Designing an antibody Fv against an acyl carrier protein

The target is an acyl carrier protein from Actinomycetes: MLDKEELREIVAGVLDVDTADVTDDAKFVDDLEVDSLMALEVVVVLEKKYGIKLPESELKRIVDLQSAYDLLAGKMQAA

The starting antibody Fv, with its heavy-chain and light-chain variable domains: VH: QITLKESGPTLVKPTQTLTLTCTFSGFSSSRPGTRLSWIRQPPGKALEWLASIDYKDEKSYNPSLKSRLTVTKDTSKNQVVLTMTNMDPVDTATYYCARLPGGPRGYWGQGTLVTVSS VL: DIQMTQSPSSLSTSVGDRVTITCRASQDVLWIVAWYQQKPGKAPKLLIYDADNLKSGVASRFSGSGSGTDFTFTISSLQPEDVATYFCQQYRYYPWTFGQGTKLEIK

Co-folded model of the target and the binder:
Amino acid sequence: MLDKEELREIVAGVLDVDTADVTDDAKFVDDLEVDSLMALEVVVVLEKKYGIKLPESELKRIVDLQSAYDLLAGKMQAA
Amino acid sequence: QITLKESGPTLVKPTQTLTLTCTFSGFSSSRPGTRLSWIRQPPGKALEWLASIDYKDEKSYNPSLKSRLTVTKDTSKNQVVLTMTNMDPVDTATYYCARLPGGPRGYWGQGTLVTVSS
Amino acid sequence: DIQMTQSPSSLSTSVGDRVTITCRASQDVLWIVAWYQQKPGKAPKLLIYDADNLKSGVASRFSGSGSGTDFTFTISSLQPEDVATYFCQQYRYYPWTFGQGTKLEIK
């Protein structure tokens, strides 16, 4: 079961920002102003945490908390 | 409103140590996600990345030049400093300070030409 | 080290024409590629980051696409002020590397 608030804390920790700043639609690069390398690290951590592998076409879709949640929830339900 | 400006000597003799200072404004080098970089461009040639330093003071160096390079920063002065030892005429280039990779906040300084000649 | 190979090395075309410049990475860099414009005596100016994101304040005639190893930069309708050299850069892996550039001129 995917917990969005747990996901928010993980993402905030990886990006080194306050959890409150990671709103559902805040864009990691454009709004939180982290670089693309840090944003890519979010994907790596989530792949390890949830035991999934995302194809390249799906990696770029993870741009905020909501898109990360939706993609992960979809992958976990399909499994 | 983001600016970066390189300063230091424009003429250096072979074997001397080059020290360049980048003074910037409009952002903090301690803000998460901030990375400052030094890049050079020999006349008529491609850009070459030299070093980066991030907000955690973590440093990365071009492996081909690593033994000659040191990058440091002083967040309270808004400065990043590059030191390059044992200068040689092939090191003649324009040296740039830049916020890279910056995404929406990526900017370059104007560059400073450093000539290495006897 | 990742080699970034640009094509063509130079290009001469007319105002209003569509310009296409390509860049090939020697290994997979995802979308972690930028495009720069550099005019003589000036620092590079960032136009496109992460392969297809237009930097704020950059004219909408500039665009980028691609992922993996093959990247394309496009000027939809060339303007006189676009005379410059254009570079790609990968920043997925250290050392970060740049293409050799494409010199764009108006005939």

The site on the target combines acidic residues (Asp16, Glu33 and Asp35 in loops, Asp30 and Glu56 in helices) with hydrophobic helical residues, including Val29, Leu37, Met38, Leu40 and Leu59. Target Ser36 adds a hydroxyl group and target Lys60 a positive charge. Numbering runs sequentially along each chain and follows no antibody convention.

Every structure and binding effect described here is computed, and none is measured. Each variant is made from the running best, initially the starting design, and compared with it.

1. Q: Heavy-chain Tyr55, in CDR-H2, hydrogen-bonds to target Asp16 and rests against both that residue and target Met38. What does Tyr55His do?

A: Predicted affinity is about the same, so the running best stands. Histidine keeps the hydrogen bond and the Met38 contact but gives up the packing against Asp16. A smaller polar ring apparently does enough here.

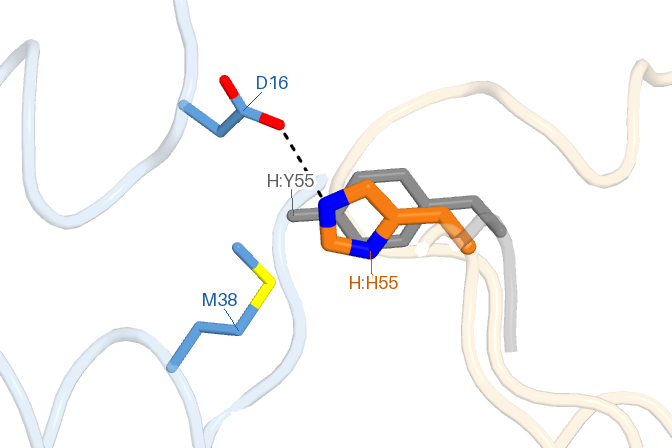
Heavy-chain Tyr55His beside target Asp16 and Met38, with the old side chain gray, the new one orange and target residues blue. These views use one predicted model apiece and draw its polar contacts as dashes; the text goes by what most predictions agree on, which may be fewer bonds.

2. Q: Heavy-chain Pro101, in CDR-H3, lies against target Asp35. How does Pro101Leu fare?

A: It brings a large predicted loss and is dropped. The model cannot place this variant reliably, so its contacts are unknown. Proline's ring may hold the loop in shape, and a longer hydrophobic side chain may fit poorly beside the aspartate.

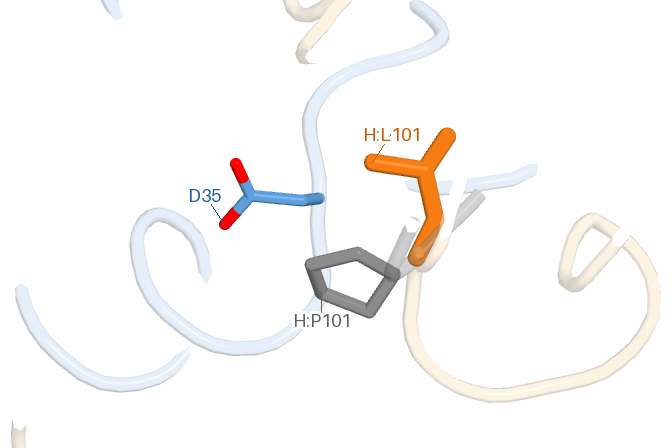
Heavy-chain Pro101Leu with target Asp35.

3. Q: Light-chain Tyr49, in the framework, hydrogen-bonds to target Asp30. Its CDR-L2 neighbor Asp50 hydrogen-bonds to target Ser36 and makes a backbone hydrogen bond with target Lys60. What follows from Tyr49Thr/Asp50Phe?

A: The variant is far less likely to bind, by the model, and neither mutation is kept. No dependable bound structure emerges. Threonine may be too short to reach Asp30, and a phenyl ring cannot replace the bond to Ser36, but the two effects are not separated.

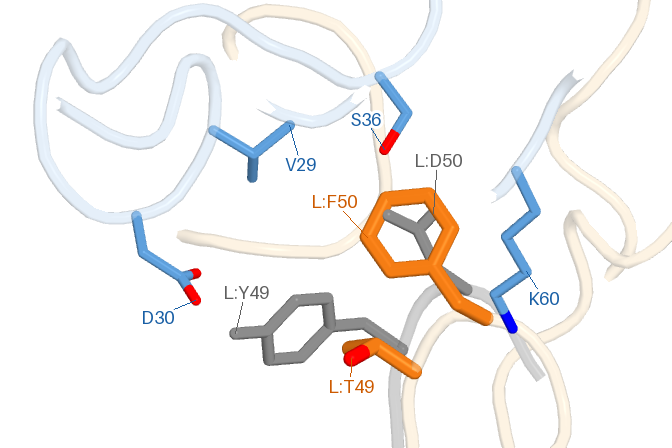
Light-chain Tyr49Thr/Asp50Phe laid onto the earlier design's pose, with target Val29, Asp30, Ser36 and Lys60.

4. Q: Heavy-chain Arg105, in CDR-H3, lies along target Glu33 and forms a salt bridge with it. What happens with Arg105Phe?

A: Predicted affinity hardly moves, and arginine stays. Phenylalanine still presses against Glu33, without the salt bridge. This suggests that the charge pair adds little net benefit, perhaps because water solvates both charges well when they are apart.

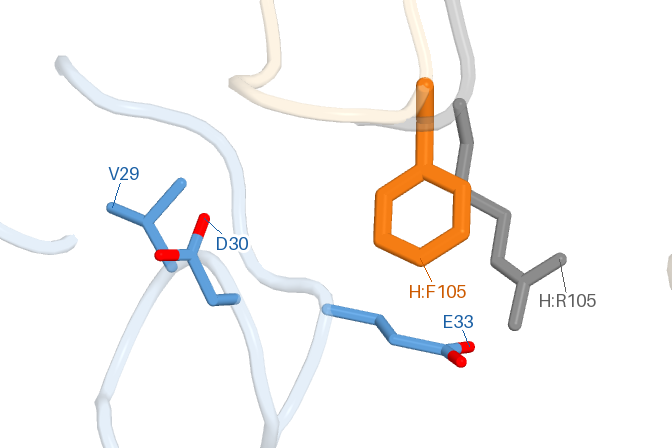
Heavy-chain Arg105Phe near target Val29, Asp30 and Glu33.

5. Q: Suppose the same heavy-chain arginine, paired with target Glu33, gives way to a smaller, polar ring. Where does Arg105His land?

A: There is neither a predicted gain nor a loss to speak of, and the mutation is not adopted. Histidine also keeps the packing and loses the salt bridge. With three different side chains performing alike, contact with Glu33 seems sufficient.

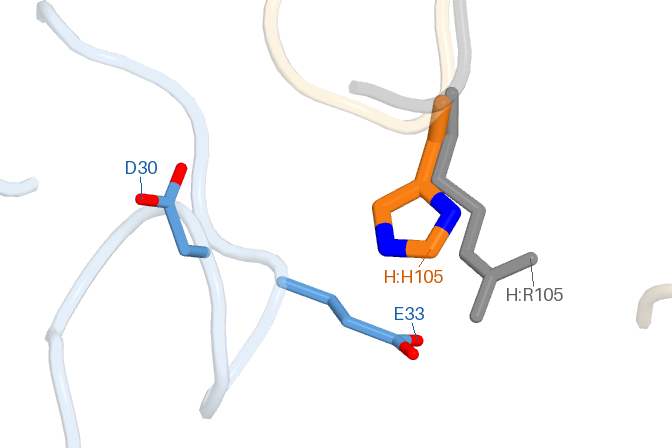
Heavy-chain Arg105His near target Asp30 and Glu33.

6. Q: Light-chain Trp31, in CDR-L1, covers target Leu40, Leu59 and Lys60, while light-chain Arg92, in CDR-L3, only grazes target Leu37. What is the effect of Trp31Gly/Arg92Met?

A: Predicted affinity decreases sharply, and the pair is discarded. The model finds no convincing arrangement for the complex. Removing the broad indole ring from a hydrophobic patch is a plausible cause, although the mutation at light-chain position 92 may contribute.

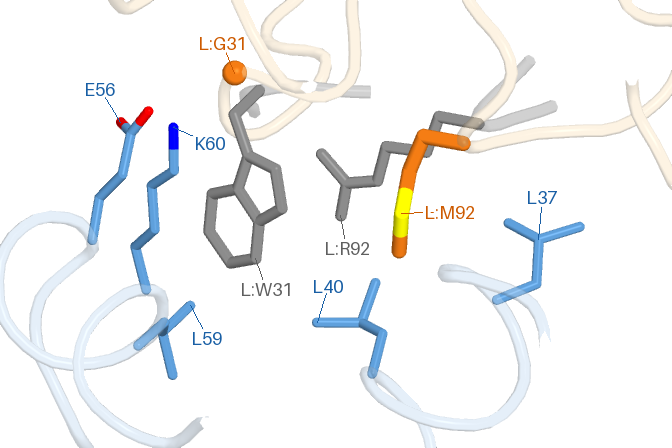
Light-chain Trp31Gly/Arg92Met laid onto the earlier design's pose, with target Leu37, Leu40, Glu56, Leu59 and Lys60.

7. Q: Heavy-chain Arg35, in CDR-H1, forms a salt bridge with target Asp35. How does Arg35Lys compare?

A: By the model, it is about as likely to bind, so arginine remains. Lysine makes the same salt bridge, which suggests that either positive side chain can serve this aspartate.

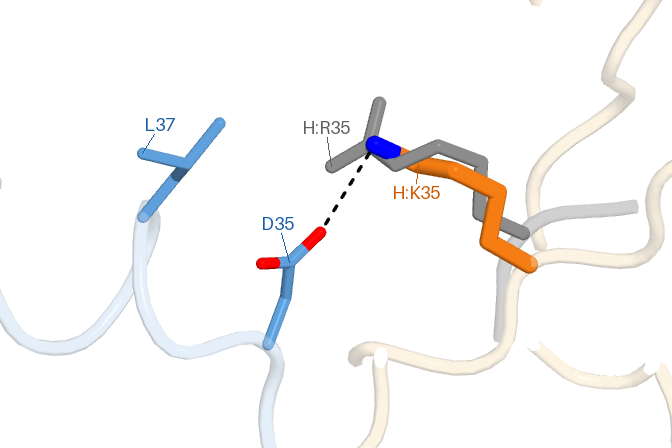
Heavy-chain Arg35Lys with target Asp35 and Leu37.

8. Q: Light-chain Ile32, in CDR-L1, makes slight contact with target Ser36 and Leu37. What comes of moving its branch point through Ile32Leu?

A: Predicted affinity increases, and this variant becomes the running best. Leucine brushes the same two residues and also target Leu40, while heavy-chain Pro101 now packs against target Leu37. Since leucine's own contacts are light, the benefit may come from how both chains settle around the target's leucines.

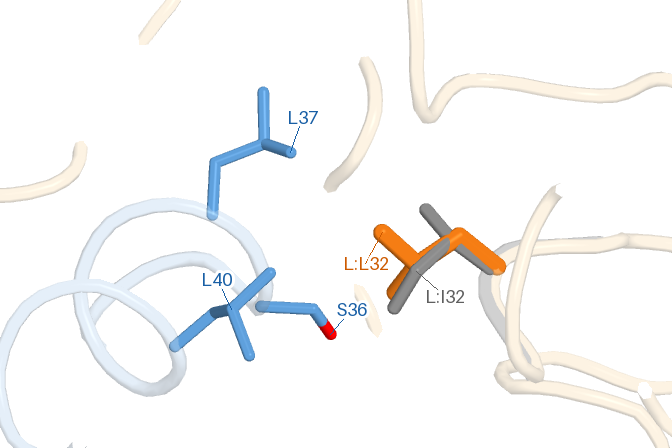
Light-chain Ile32Leu with target Ser36, Leu37 and Leu40.

9. Q: Light-chain Asp52, in CDR-L2, forms a salt bridge with target Lys60, and light-chain Tyr91, in CDR-L3, skims target Ser36 and Leu37. What does Asp52Tyr/Tyr91Ile bring?

A: The result is a predicted loss, leaving the running best in place. The new tyrosine only just reaches Lys60, the isoleucine retains the faint contacts, and light-chain Trp96 gains packing against target Leu37. The missing salt bridge may outweigh that packing, but neither mutation is tested alone.

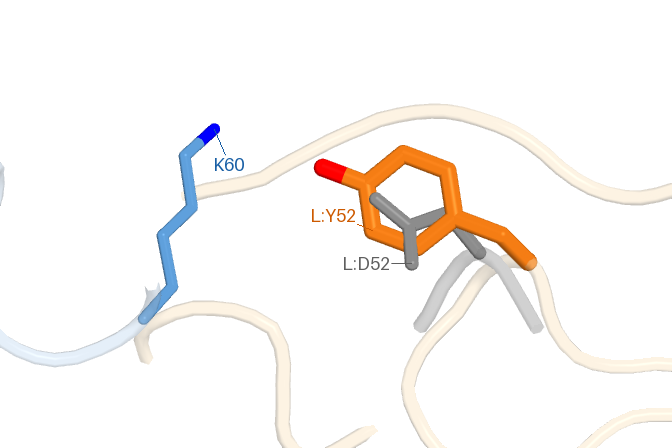
Light-chain Asp52Tyr beside target Lys60.

10. Q: In the running best, light-chain Asp50 hydrogen-bonds to target Ser36. What happens with Asp50His?

A: Predicted affinity is much lower, so aspartate stays. The modelled complex is too uncertain to show new contacts. Both variants that put a ring here fare badly, consistent with a need for a compact, negatively charged acceptor beside the serine hydroxyl.

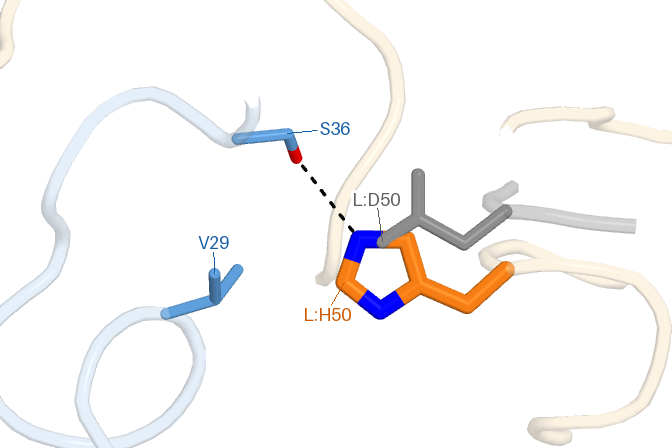
Light-chain Asp50His with target Val29 and Ser36.

11. Q: Heavy-chain Pro32, in CDR-H1, sits against target Asp16. How does the design respond to Pro32Ala?

A: Predicted affinity stays roughly level, and proline is retained. Alanine still contacts Asp16, so a small side chain seems adequate even without proline's constraint on the backbone.

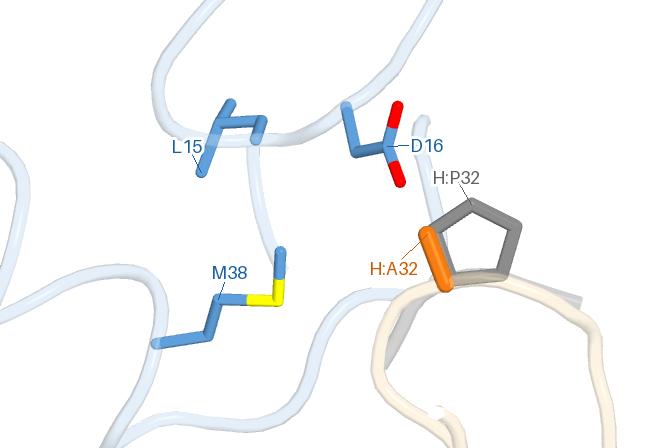
Heavy-chain Pro32Ala near target Leu15, Asp16 and Met38.

12. Q: Heavy-chain Gly103, in CDR-H3, has no consistent contact with the target. What does Gly103Thr do?

A: It gives a predicted gain and joins light-chain Ile32Leu in the running best. Threonine itself only brushes target Asp35, but neighboring heavy-chain Gly102 now hydrogen-bonds through its backbone to target Ser36, including backbone to backbone. Heavy-chain Arg35 gains packing against target Leu37, while light-chain Trp31 loses its packing against target Leu40. Threonine may restrict the loop to a shape that presents its backbone to the serine.

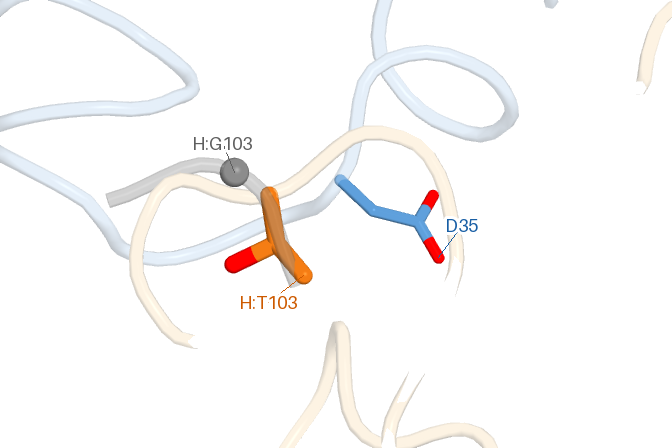
Heavy-chain Gly103Thr beside target Asp35.

13. Q: Light-chain Trp96, in CDR-L3, has only marginal contact with target Leu37. How does Trp96Phe fare?

A: This variant is less likely to bind, by the model, and is set aside. Phenylalanine keeps the marginal contact, but heavy-chain Arg35 no longer packs against Leu37. The larger ring may help organize the surface that the two chains offer this leucine.

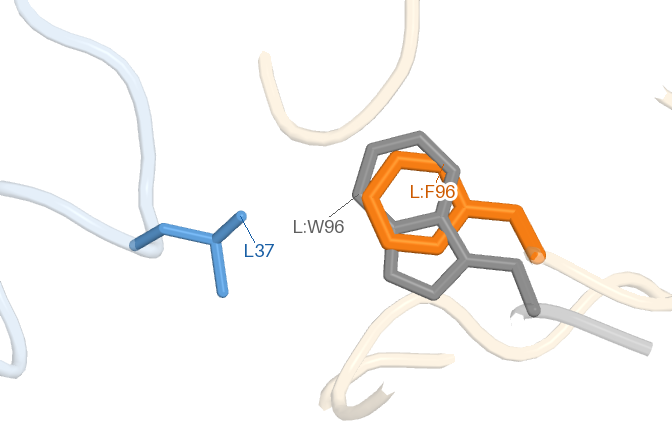
Light-chain Trp96Phe beside target Leu37.

14. Q: Light-chain Trp31 now rests on target Leu59 and Lys60. What is the outcome of Trp31Glu?

A: A large predicted loss follows, and tryptophan stays. The model yields no trustworthy placement. Glutamate could in principle pair with the lysine, but it cannot cover a leucine and the lysine's hydrocarbon stem as an indole does. Together with the glycine-containing variant, this points to a need for broad nonpolar surface.

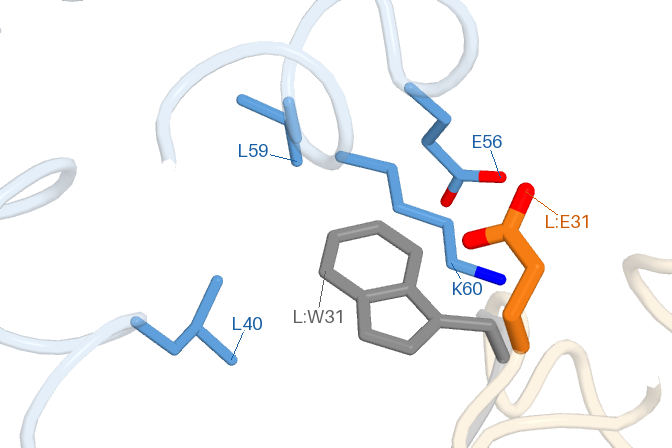
Light-chain Trp31Glu laid onto the earlier design's pose, with target Leu40, Glu56, Leu59 and Lys60.

15. Q: Heavy-chain Pro32 still lies against target Asp16. What about Pro32Tyr?

A: Predicted affinity decreases steeply, and the mutation is rejected. No reliable structure shows where tyrosine would sit. Because alanine is tolerated in an earlier background, crowding by the large ring is a likelier explanation than loss of proline's rigidity.

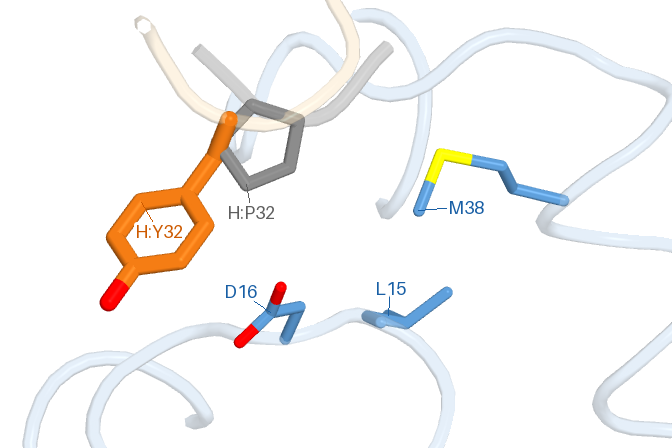
Heavy-chain Pro32Tyr laid onto the earlier design's pose, with target Leu15, Asp16 and Met38.

16. Q: Heavy-chain Arg35 now pairs with target Asp35 and leans on target Leu37. What does Arg35Gln do?

A: By the model, binding becomes far less likely, so arginine is kept. The bound arrangement is unresolved. Glutamine can hydrogen-bond but is neutral, and the earlier tolerance of lysine suggests that positive charge is what this position needs.

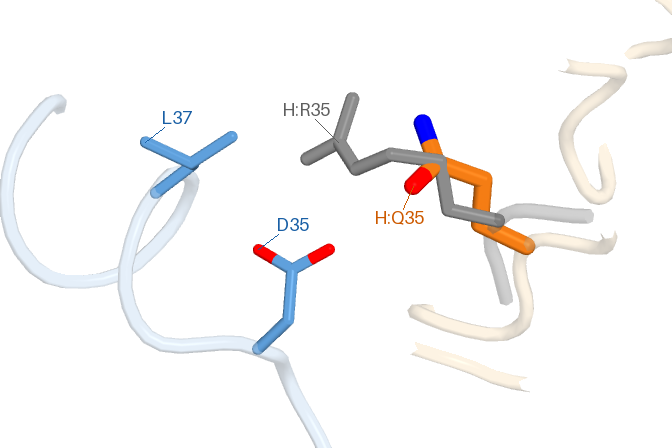
Heavy-chain Arg35Gln with target Asp35 and Leu37.

17. Q: Heavy-chain Tyr55 hydrogen-bonds to target Asp16 and packs against it and target Met38. Heavy-chain Ser60, also in CDR-H2, has no stable target contact. What follows from Tyr55His/Ser60Tyr?

A: Predicted affinity is higher, and both mutations enter the running best. Histidine keeps the hydrogen bond and the Met38 contact, while the new tyrosine makes no lasting contact with the target. Heavy-chain Lys56 gains packing against target Asp16, as does heavy-chain Arg35 against target Asp35. Tyr55His alone is neutral in the starting design, so the benefit could reflect an indirect effect of Ser60Tyr, the combination or the changed background.

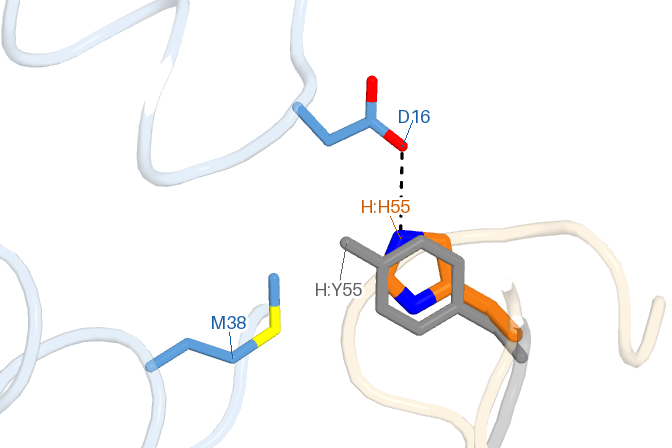
Heavy-chain Tyr55His with target Asp16 and Met38.

18. Q: Heavy-chain His55 hydrogen-bonds to target Asp16 and touches target Met38, while light-chain Val29, in CDR-L1, has no persistent target contact. How does heavy-chain His55Tyr/light-chain Val29Ile compare?

A: Predicted affinity is lower, and neither mutation is carried forward. Tyrosine keeps histidine's contacts and again packs against Asp16, while isoleucine finds no steady partner on the target. Heavy-chain Arg31 gains packing and a salt bridge with target Glu33, and light-chain Trp31 regains target Leu40. However, the packing just acquired by heavy-chain Arg35 and Lys56 disappears. Those contacts may matter more, but the mixed changes do not clearly explain the result or single out either mutation.

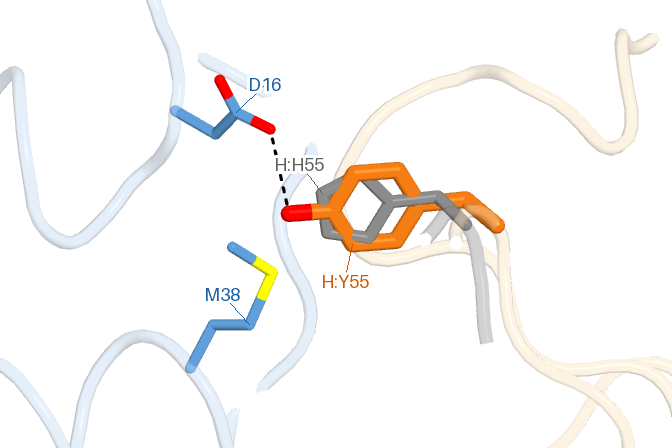
Heavy-chain His55Tyr with target Asp16 and Met38.

The overall best is variant 17, carrying heavy-chain Tyr55His/Ser60Tyr/Gly103Thr and light-chain Ile32Leu: VH: QITLKESGPTLVKPTQTLTLTCTFSGFSSSRPGTRLSWIRQPPGKALEWLASIDHKDEKYYNPSLKSRLTVTKDTSKNQVVLTMTNMDPVDTATYYCARLPGTPRGYWGQGTLVTVSS VL: DIQMTQSPSSLSTSVGDRVTITCRASQDVLWLVAWYQQKPGKAPKLLIYDADNLKSGVASRFSGSGSGTDFTFTISSLQPEDVATYFCQQYRYYPWTFGQGTKLEIK

Its predicted affinity is far higher than that of the starting design, although confidence in the modelled interface is only moderate.

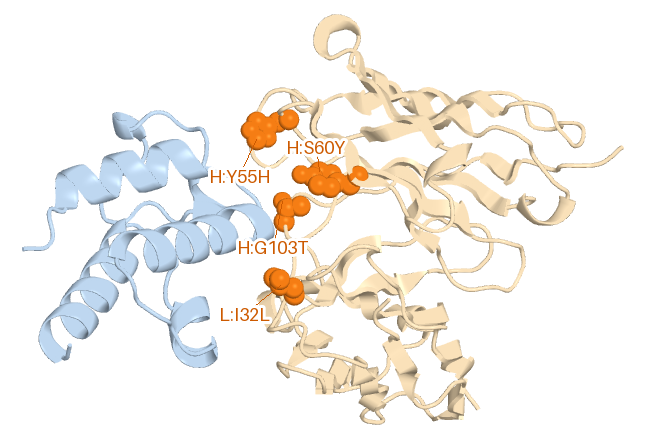
The whole final complex, with the target pale blue, the binder pale orange and side chains that differ from the start as orange spheres.

What, then, does this target want from a binder? The predictions favor a close fit around target Asp35, Ser36 and Leu37. That means a positive side chain at heavy-chain 35 for the aspartate, light-chain Asp50 and the backbone of heavy-chain Gly102 for the serine, and tryptophan at light-chain 96 beside the leucine. Heavy-chain Pro101 and Thr103 and light-chain Leu32 are also favored, possibly because they shape this surface.

On one flank, the predictions favor a large aromatic at light-chain 31 over target Leu59 and Lys60 and, less certainly, an acid at light-chain 52 to pair with that lysine. On the other, near target Asp16 and Met38, they favor a small residue at heavy-chain 32 and a hydrogen-bonding ring at heavy-chain 55, best as histidine accompanied by heavy-chain Tyr60. Heavy-chain 105 is more permissive, accepting arginine, phenylalanine or histidine against target Glu33 in the starting design.

By the model, the changes to avoid are neutralizing heavy-chain 35, placing a bulky ring at heavy-chain 32 or light-chain 50, exchanging heavy-chain Pro101 for leucine, and giving up the tryptophan at light-chain 31 or 96.